# Substitutions in a minibinder against adenylyl-sulfate kinase

The target is adenylyl-sulfate kinase from Paenibacillaceae.

Target sequence: MIQARTPLLRRDKEQLNEHTAAVIWLTGLPGAGKSTLAIELEHILHEQGIRTALLDGDVLRQGLNCDLGFTAEARAENIRRTAEAARLLANAGVVTICALISPYEADRQQAREIIGPIPFCEVYVDCDLDICESRDPKGMYRKARSGDIPDFTGVSAPYEVPAHPELRIATGHKDVKQSVDELLSGLSALQLIRNVRLDNVHH

Starting binder sequence: MSLVELVSRYTDAELEERARQVPPERLRRLMRRAEHEPPQVARTLDGDPVAVFLVEDDDGRRYAVVLYVWDDEPAVAGVIRLR

Predicted complex (target, then binder):
Amino acid sequence: MIQARTPLLRRDKEQLNEHTAAVIWLTGLPGAGKSTLAIELEHILHEQGIRTALLDGDVLRQGLNCDLGFTAEARAENIRRTAEAARLLANAGVVTICALISPYEADRQQAREIIGPIPFCEVYVDCDLDICESRDPKGMYRKARSGDIPDFTGVSAPYEVPAHPELRIATGHKDVKQSVDELLSGLSALQLIRNVRLDNVHH
Amino acid sequence: MSLVELVSRYTDAELEERARQVPPERLRRLMRRAEHEPPQVARTLDGDPVAVFLVEDDDGRRYAVVLYVWDDEPAVAGVIRLR
């Protein structure tokens, strides 16, 4: 009689990959540099042999979240689905980077609860509204100020600054390299992603 | 013709010009109504991804409201008046 097998666990995948998995959640104002920072982080981790996935809010809305608009309820559902996807990816052993405005503390807290025991790092990408607005590459802040865009985060809708982020990266006066180096240093200090060495397993 | 096919026939510039031709109060009303509609994902003729909403105004006129999604935040790309 053949015994039924049980599903593999996250630790089994981590052992295969030789690194631990985690969720890195970037939050911040529109234009704060979340996507740029996430892309650069992913490239660096990949060069180090780390399995990564990037869940970018724009890309998600082109597929998994393509049915979601921009009401508060739709933004909350966007965050909920993203957290569920991140949980699945991280449980598959993948270091999952999420780049979304995620403006409400309650929604970020729900994401943290969904992700559960998986190592979770909330990164506040801190760029002052004035600096984000001065950059304004597509005139979005200008249009929001004139009333052409309702519920624009930071103008006509709130952004709730994280009360207790694991990391805060001030991007307003740093170039991309400085911001990425600071992020990497912070992740290292937290031991968020650790090597799992097969030659350290005792027999 | 689907909204996705319709939008793919316009450049970004053509969509933006059409939005500028809409009275500001109508544009604001269309945007508020679009929030309550399910989006469709499309691409402009320039290849830019957009969210497209079918919206009906108070007078029965129908529009495709076209939004860029920049940094997970909507930006008006255009408005196409339908029949």
């Amino acid at each position: 009689m053949i015994q039924a097998r049980t599903p593999l666990l996250r630790r089994d995948k981590e052992q295969l990959n030789e690194h631990t998995a985690a969720v890195i959640w970037l939050t911040g104002l529109p234009g704060a540099g979340k996507s740029t920072l996430a892309i650069e982080l992913e490239h660096i981790l990949h060069e180090q042999g780390i399995r990564t996935a990037l869940l970018d809010g724009d890309v998600l809305r082109q597929g998994l979240n393509c049915d979601l608009g921009f009401t508060a309820e739709a933004r909350a559902e966007n965050i909920r689905r993203t957290a569920e996807a991140a949980r699945l990816l991280a449980n598959a052993g993948v270091v999952t980077i999420c780049a979304l405005i995620s403006p409400y503390e309650a929604d970020r807290q729900q994401a943290r609860e969904i992700i559960g025991p998986i190592p979770f790092c909330e990164v506040y990408v801190d760029c002052d509204l004035d600096i984000c607005e001065s950059r304004d590459p597509k005139g979005m802040y200008r249009k929001a100020r004139s009333g052409d865009i309702p519920d624009f985060t930071g103008v006509s809708a709130p952004y709730e600054v994280p009360a207790h982020p694991e990391l805060r990266i001030a991007t307003g006066h740093k170039d991309v390299k400085q911001s990425v180096d600071e992020l990497l240093s912070g992740l290292s200090a937290l031991q968020l992603i650790r090597n799992v060495r097969l030659d350290n397993v005792h027999h | 013709m689907s909204l996705v096919e319709l939008v793919s026939r316009y450049t970004d510039a053509e969509l933006e010009e059409r939005a500028r031709q809409v009275p500001p109060e109508r544009l604001r009303r269309l945007m508020r109504r679009a929030e309550h509609e399910p989006p469709q994902v499309a691409r402009t003729l320039d290849g830019d991804p957009v969210a497209v909403f079918l919206v009906e105004d108070d007078d029965g006129r129908r529009y495709a409201v076209v939004l860029y999604v920049w940094d997970d935040e909507p930006a008006v790309a255009g408005v196409i008046r339908l029949r």

All structures and all effects of sequence changes described here come from computational prediction rather than measurement.

## Round 1: R28L

As a result of R28L, predicted affinity holds about level. Binder Arg28, in helix 3, only grazes target Gly147 and Asp148, and leucine finds no lasting contact there. So loosely engaged, the arginine seems to contribute little. The starting design remains the reference, the best design so far.

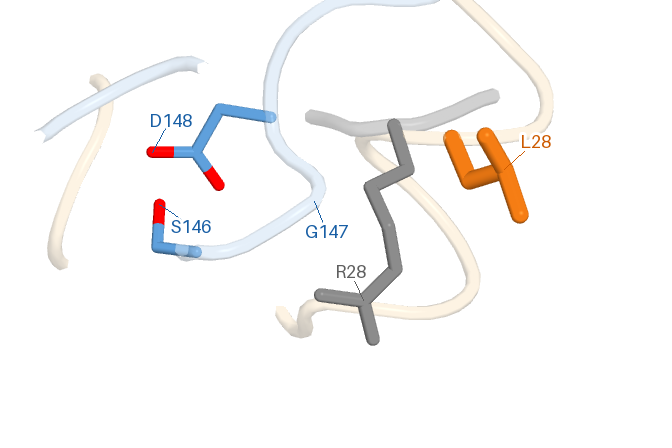
R28L near target Ser146, Gly147 and Asp148, with the old side chain in gray, the new one in orange and target residues in blue. The close-ups each come from a single predicted structure, whose polar contacts are dashed; only those that persist from model to model count as bonds in the text.

## Round 2: V41P

The V41P variant is expected to keep roughly the affinity of the reference. In binder strand 1, proline rests against target Gln62 and Cys66 just as valine does, suggesting that either compact nonpolar side chain fits. A new salt bridge from binder Asp48 to target Lys138 brings no evident benefit, and Val41 stays.

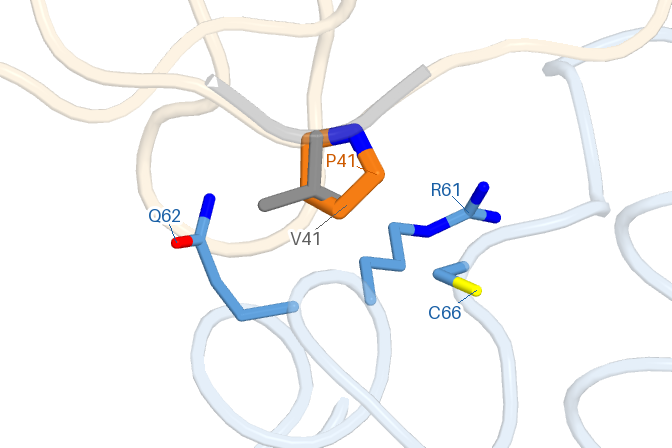
V41P beside target Arg61, Gln62 and Cys66.

## Round 3: V76L

In essence, V76L pushes predicted binding upward. Binder Val76, in strand 4, makes a backbone hydrogen bond to target Lys143, whereas leucine only brushes Lys143 and Ile149. Elsewhere, binder Glu35 gains contact with target Thr71, and binder Pro49 leaves target Gln62. These changes do not readily explain the gain. The V76L variant becomes the reference.

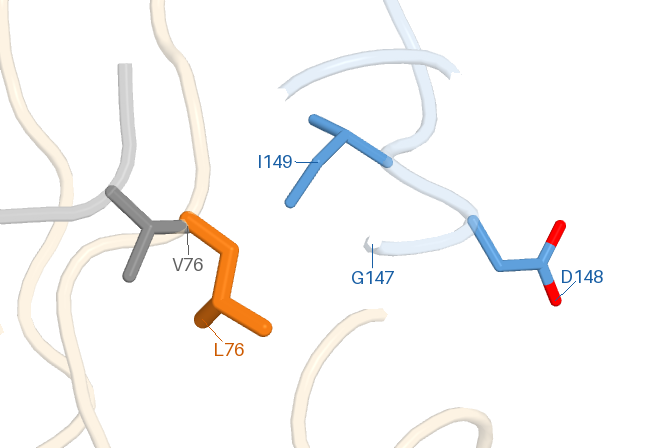
V76L with target Gly147, Asp148 and Ile149.

## Round 4: R43V

Following R43V, the complex is predicted to be far less stable. Binder Arg43 reaches from strand 1 to form a hydrogen bond with target Gln62. Valine is short and has no side-chain donor, and the variant cannot be placed reliably on the target. The missing bond may matter, but so may the arginine's length, charge or role in the binder's own fold. Arg43 is retained.

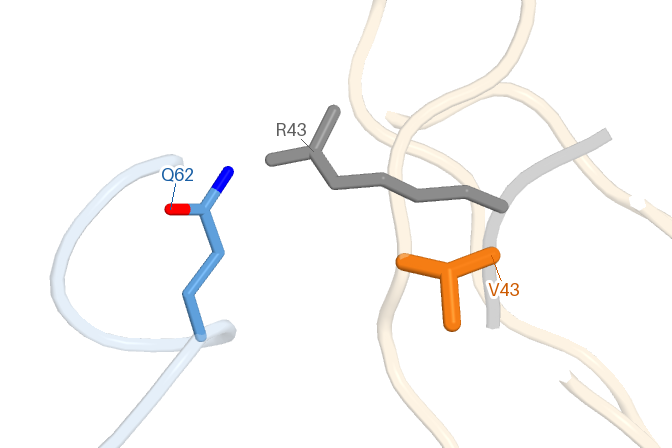
R43V and target Gln62.

## Round 5: P38L

As a result of P38L, computed affinity falls sharply. Binder Pro38 sits in a loop, in faint contact with target Asp67, and with leucine no dependable binding arrangement emerges. A branched hydrocarbon is plausibly a poor neighbor for a carboxylate, although so light an original contact hardly accounts for so large a loss. The reference is unchanged.

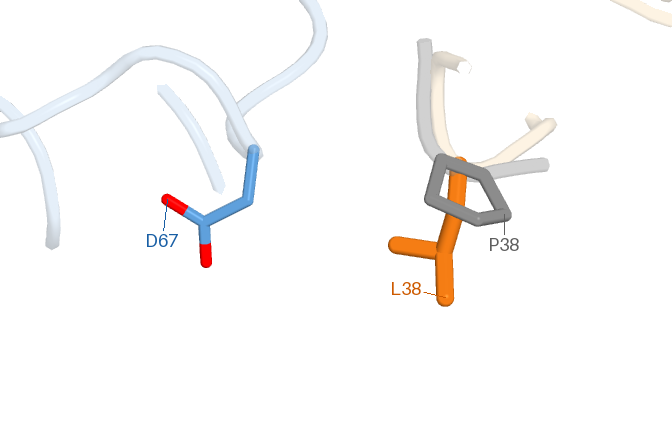
P38L next to target Asp67.

## Round 6: A75Q

The A75Q variant is predicted to lose affinity for the target. Binder Ala75, in strand 4, lies against target Lys143. Glutamine instead contacts target Met140 and forms a hydrogen bond to its backbone, while the salt bridge between binder Glu16 and target Lys143 disappears. The larger side chain may disturb the fit against this target loop by more than its new bond repays. Alanine stays.

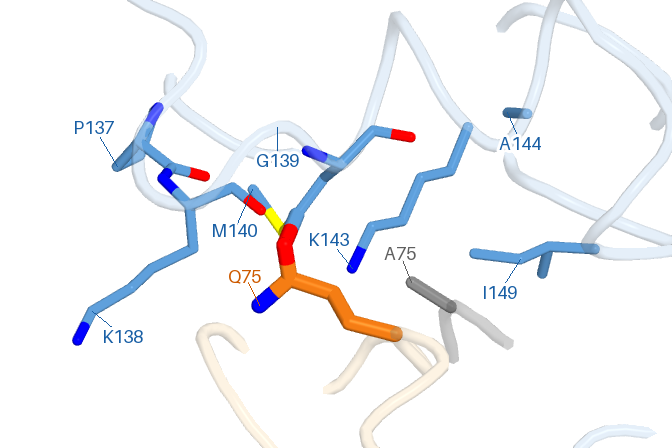
A75Q beside the target segment from Pro137 to Met140, with Lys143, Ala144 and Ile149.

## Round 7: R28L

Made now in the presence of Leu76, R28L pushes predicted binding downward. In this reference, binder Arg28 sits firmly against target Asp148, while leucine merely skims Gly147. The contrast with round 1 suggests that the positive side chain becomes worth keeping once it engages its acidic neighbor, so the cost of a substitution depends on its background. Arg28 is kept.

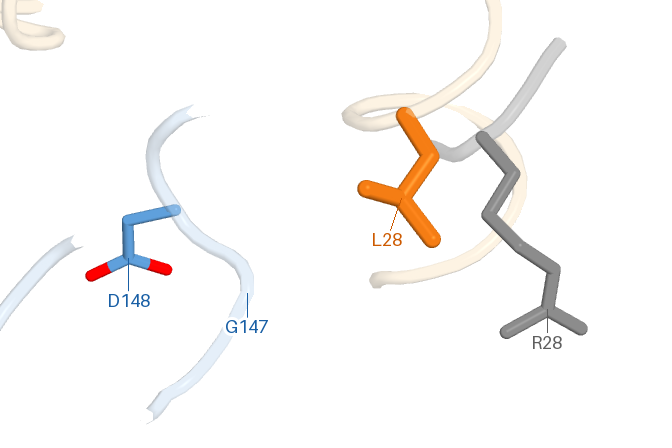
R28L with target Gly147 and Asp148.

## Round 8: E73G

Following E73G, the modelled complex is much less stable. Binder Glu73, in strand 4, nestles among target Pro30, Ile101, Phe152 and Thr153. It forms a salt bridge with target Arg75 and hydrogen bonds to both the backbone and side chain of Thr153. Glycine removes the side chain and loosens the strand, which probably explains why no convincing bound structure is found. The substitution is discarded.

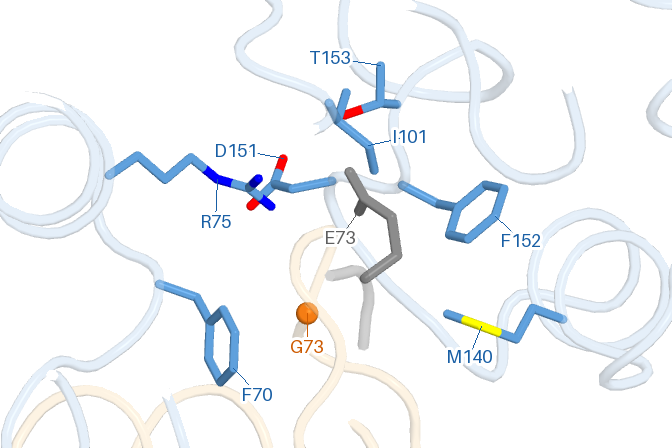
E73G among target residues including Arg75, Ile101, Phe152 and Thr153.

## Round 9: D71R

As a result of D71R, predicted affinity drops steeply. Binder Asp71, in the loop between strands 3 and 4, pairs with target Lys34 and touches Pro30. It also forms a hydrogen bond to the backbone of target Gly31, while its own backbone bonds to target Asp58. The arginine variant has no reliable placement, probably because a long cation faces the lysine where a short anion sat. Asp71 remains.

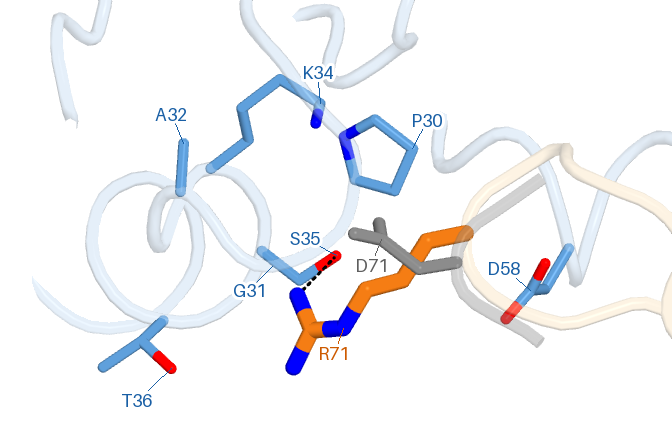
D71R near target Pro30, Gly31, Lys34 and Asp58.

## Round 10: L67F

The L67F variant is expected to bind more weakly than the reference. Neither side chain keeps a steady hold on the target from this position in strand 3, so the effect appears indirect. Binder Phe53 gains contact with target Phe70 as binder Val69 loses it, and binder Asp71 gives up its hydrogen bond to target Gly31. The bulkier ring may shift neighbors that do form the interface. Leu67 is retained.

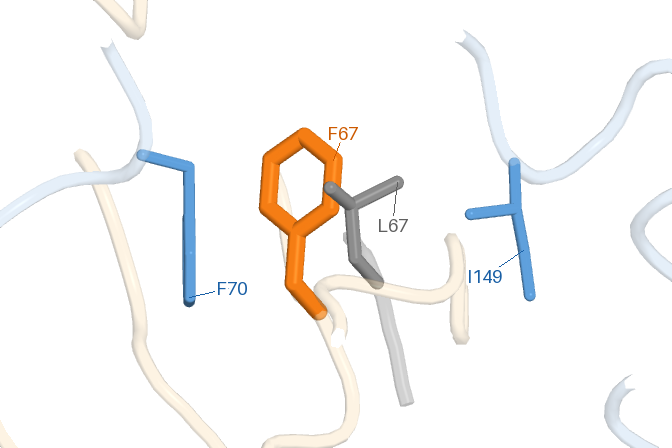
L67F with target Phe70 and Ile149.

## Round 11: E73Y

Put simply, E73Y drives computed binding far downward. Tyrosine cannot reproduce the glutamate's salt bridge to target Arg75, and its ring is unlikely to preserve the hydrogen bonds to target Thr153. No trustworthy complex is obtained. Taken with E73G, this suggests that bulk and a hydroxyl group are no replacement for a well-placed carboxylate. The reference stands.

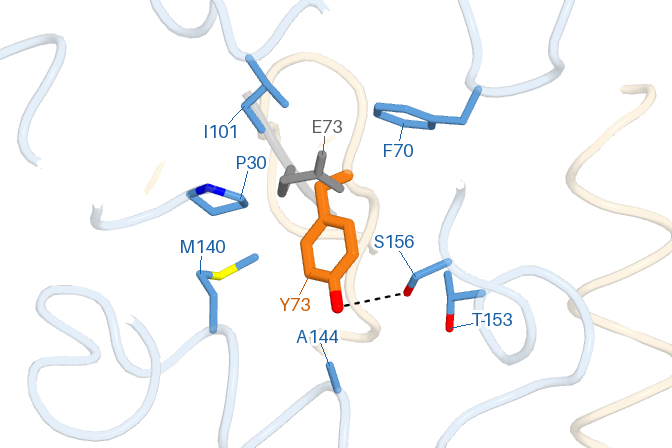
E73Y among target residues including Pro30, Phe70, Ile101 and Thr153.

## Round 12: V41L

Following V41L, the predicted complex is less stable. Binder Val41 touches both Gln62 and Cys66 of the target, but leucine keeps only Gln62. New contacts from binder Pro49 to target Gln62 and from binder Val69 to target Arg61 do not compensate. Since proline preserves both partners and is tolerated, compact shape seems more useful here than added hydrophobic surface. Valine is kept.

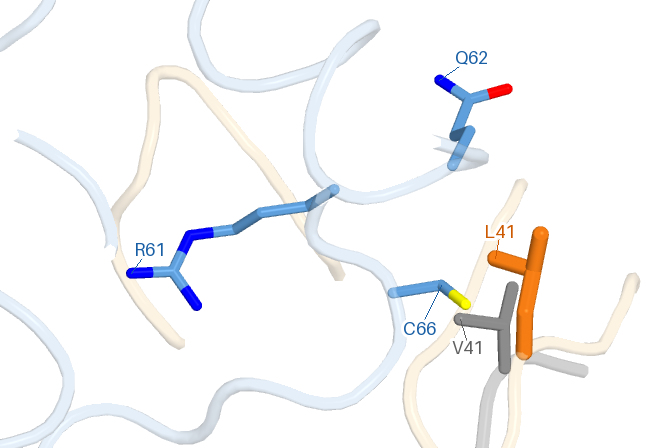
V41L beside target Arg61, Gln62 and Cys66.

## Round 13: P38T

As a result of P38T, modelled affinity decreases. Threonine meets target Asp67 more fully than proline does, and hydrogen bonds appear from binder Asp72 to target Asn78 and from the binder Leu76 backbone to target Lys143. Binder Met31, however, loses target Ile149. The contacts offer no clear reason for the decline, which is milder than with leucine. The substitution is not carried forward.

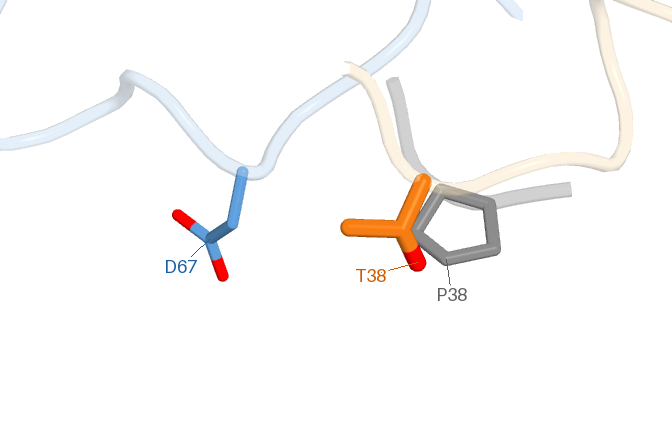
P38T next to target Asp67.

## Round 14: L27Y

The L27Y variant is predicted to lose affinity. Binder Leu27, in helix 3, has no persistent target partner, whereas tyrosine reaches target Asp148 and forms a hydrogen bond to its backbone. Meanwhile, binder Glu16 loses its salt bridge to target Lys143, and binder Trp70 parts from target Lys138. As with A75Q, a new bond to this region may come at the expense of the existing fit. Leu27 stays.

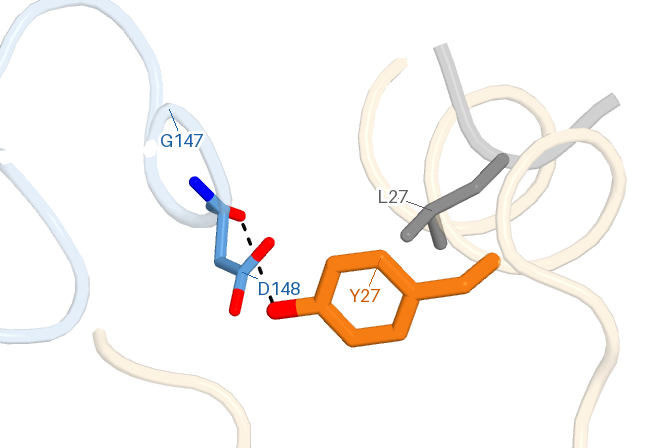
L27Y near target Gly147 and Asp148.

## Round 15: E35M

In short, E35M moves predicted binding upward. Binder Glu35, in helix 3, contacts target Thr71 and Pro150 but holds its negative charge close to target Asp151. Methionine is neutral and settles against target Phe70. Relief of repulsion and better nonpolar packing probably both contribute, even though binder Glu16 and Arg43 lose their polar links to target Lys143 and Gln62, respectively. The variant carrying V76L+E35M becomes the reference.

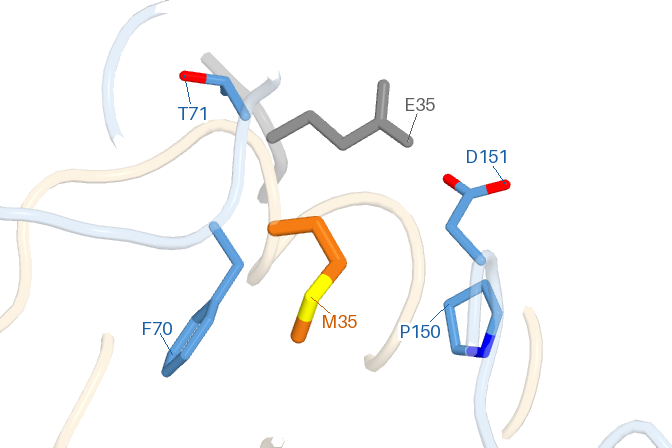
E35M with target Phe70, Thr71, Pro150 and Asp151.

## Round 16: D72Y

Following D72Y, the computed complex is far less stable. Binder Asp72, a loop residue, forms a salt bridge with target Arg61 and backbone hydrogen bonds to target Asp58 and Arg75. Tyrosine trades these for packing against target Gly57, Arg61, Asn78 and Leu100, with hydrogen bonds to Asn65 and Asn78. These new contacts apparently cannot replace the charge pairing and backbone alignment. Asp72 is retained.

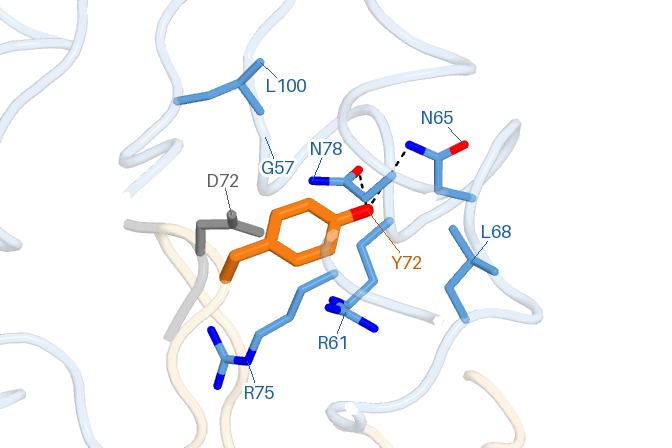
D72Y among target residues including Gly57, Arg61, Asn65, Asn78 and Leu100.

## Round 17: P38Q

As a result of P38Q, predicted affinity increases. Glutamine lies against target Asp67, which proline only grazes. Binder Met35 also gains target Pro150, and binder Tyr68 forms a hydrogen bond to target Lys143.

Contact with Asp67 cannot be the whole explanation, because threonine makes it too. A flexible polar side chain may suit this binder loop better than hydrophobic leucine or short, branched threonine, though only glutamine is tested alongside Met35. P38Q joins the reference.

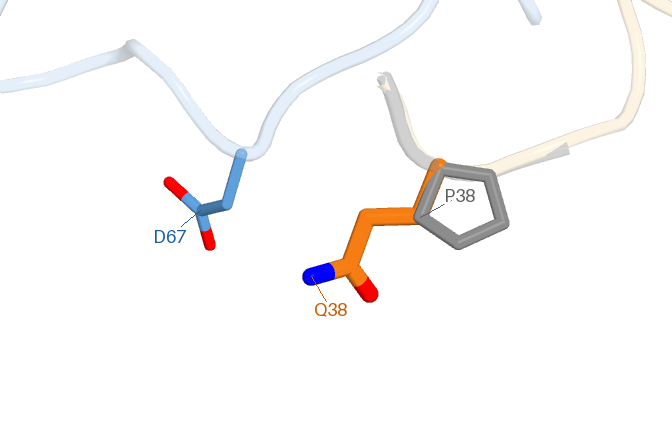
P38Q next to target Asp67.

## Round 18: E73D

The E73D variant is expected to lose much of the reference's affinity. Aspartate keeps the salt bridge to target Arg75 and the hydrogen bonds to target Thr153, but no longer touches target Pro30. Further away, binder Arg32, Val41 and Tyr68 lose their respective contacts with target Pro150, Gln62 and Lys143. One reading is that a side chain shorter by a methylene group reaches the same partners only by pulling the binder out of position. Glu73 stays.

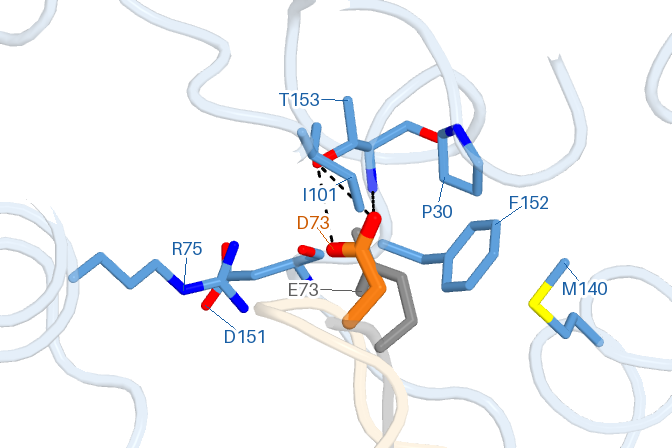
E73D among target residues including Pro30, Arg75, Ile101, Phe152 and Thr153.

## V76L+E35M+P38Q and what the target wants

The best design overall carries V76L+E35M+P38Q. It is predicted to bind far better than the starting design, and its interface is modelled with confidence.

Final binder sequence: MSLVELVSRYTDAELEERARQVPPERLRRLMRRAMHEQPQVARTLDGDPVAVFLVEDDDGRRYAVVLYVWDDEPALAGVIRLR

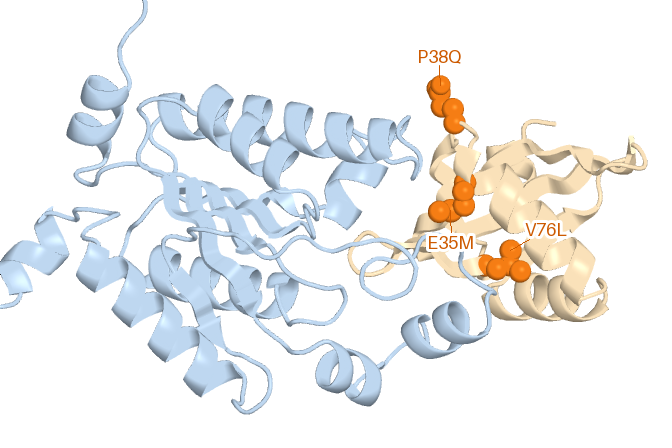
The whole final complex, with the target in pale blue, the binder in pale orange and the side chains changed by V76L+E35M+P38Q as orange spheres.

Above all, the predictions favor an acidic stretch at binder positions 71 to 73. Asp71 pairs with target Lys34, Asp72 with target Arg61 and Arg75, and Glu73 with target Arg75 and Thr153. Every replacement tried there is heavily penalized, and position 73 appears to need the length of glutamate as well as its charge.

Around this center, the models favor nonpolar packing. Binder Met35, Val69 and Pro74 gather on target Phe70, binder Met31 covers target Ile149 and Pro150, and binder Trp70 spans target Pro30 and Met140. Of these binder positions only 35 is varied, and there methionine is preferred to an acid near target Asp151.

At the margins, the predictions favor glutamine at binder position 38, leucine at 76, a compact residue at 41, and arginine at 28 and 43. They disfavor leucine or threonine at 38 and the larger side chains tried at 27, 41, 67 and 75, even where the added bulk brings a new hydrogen bond.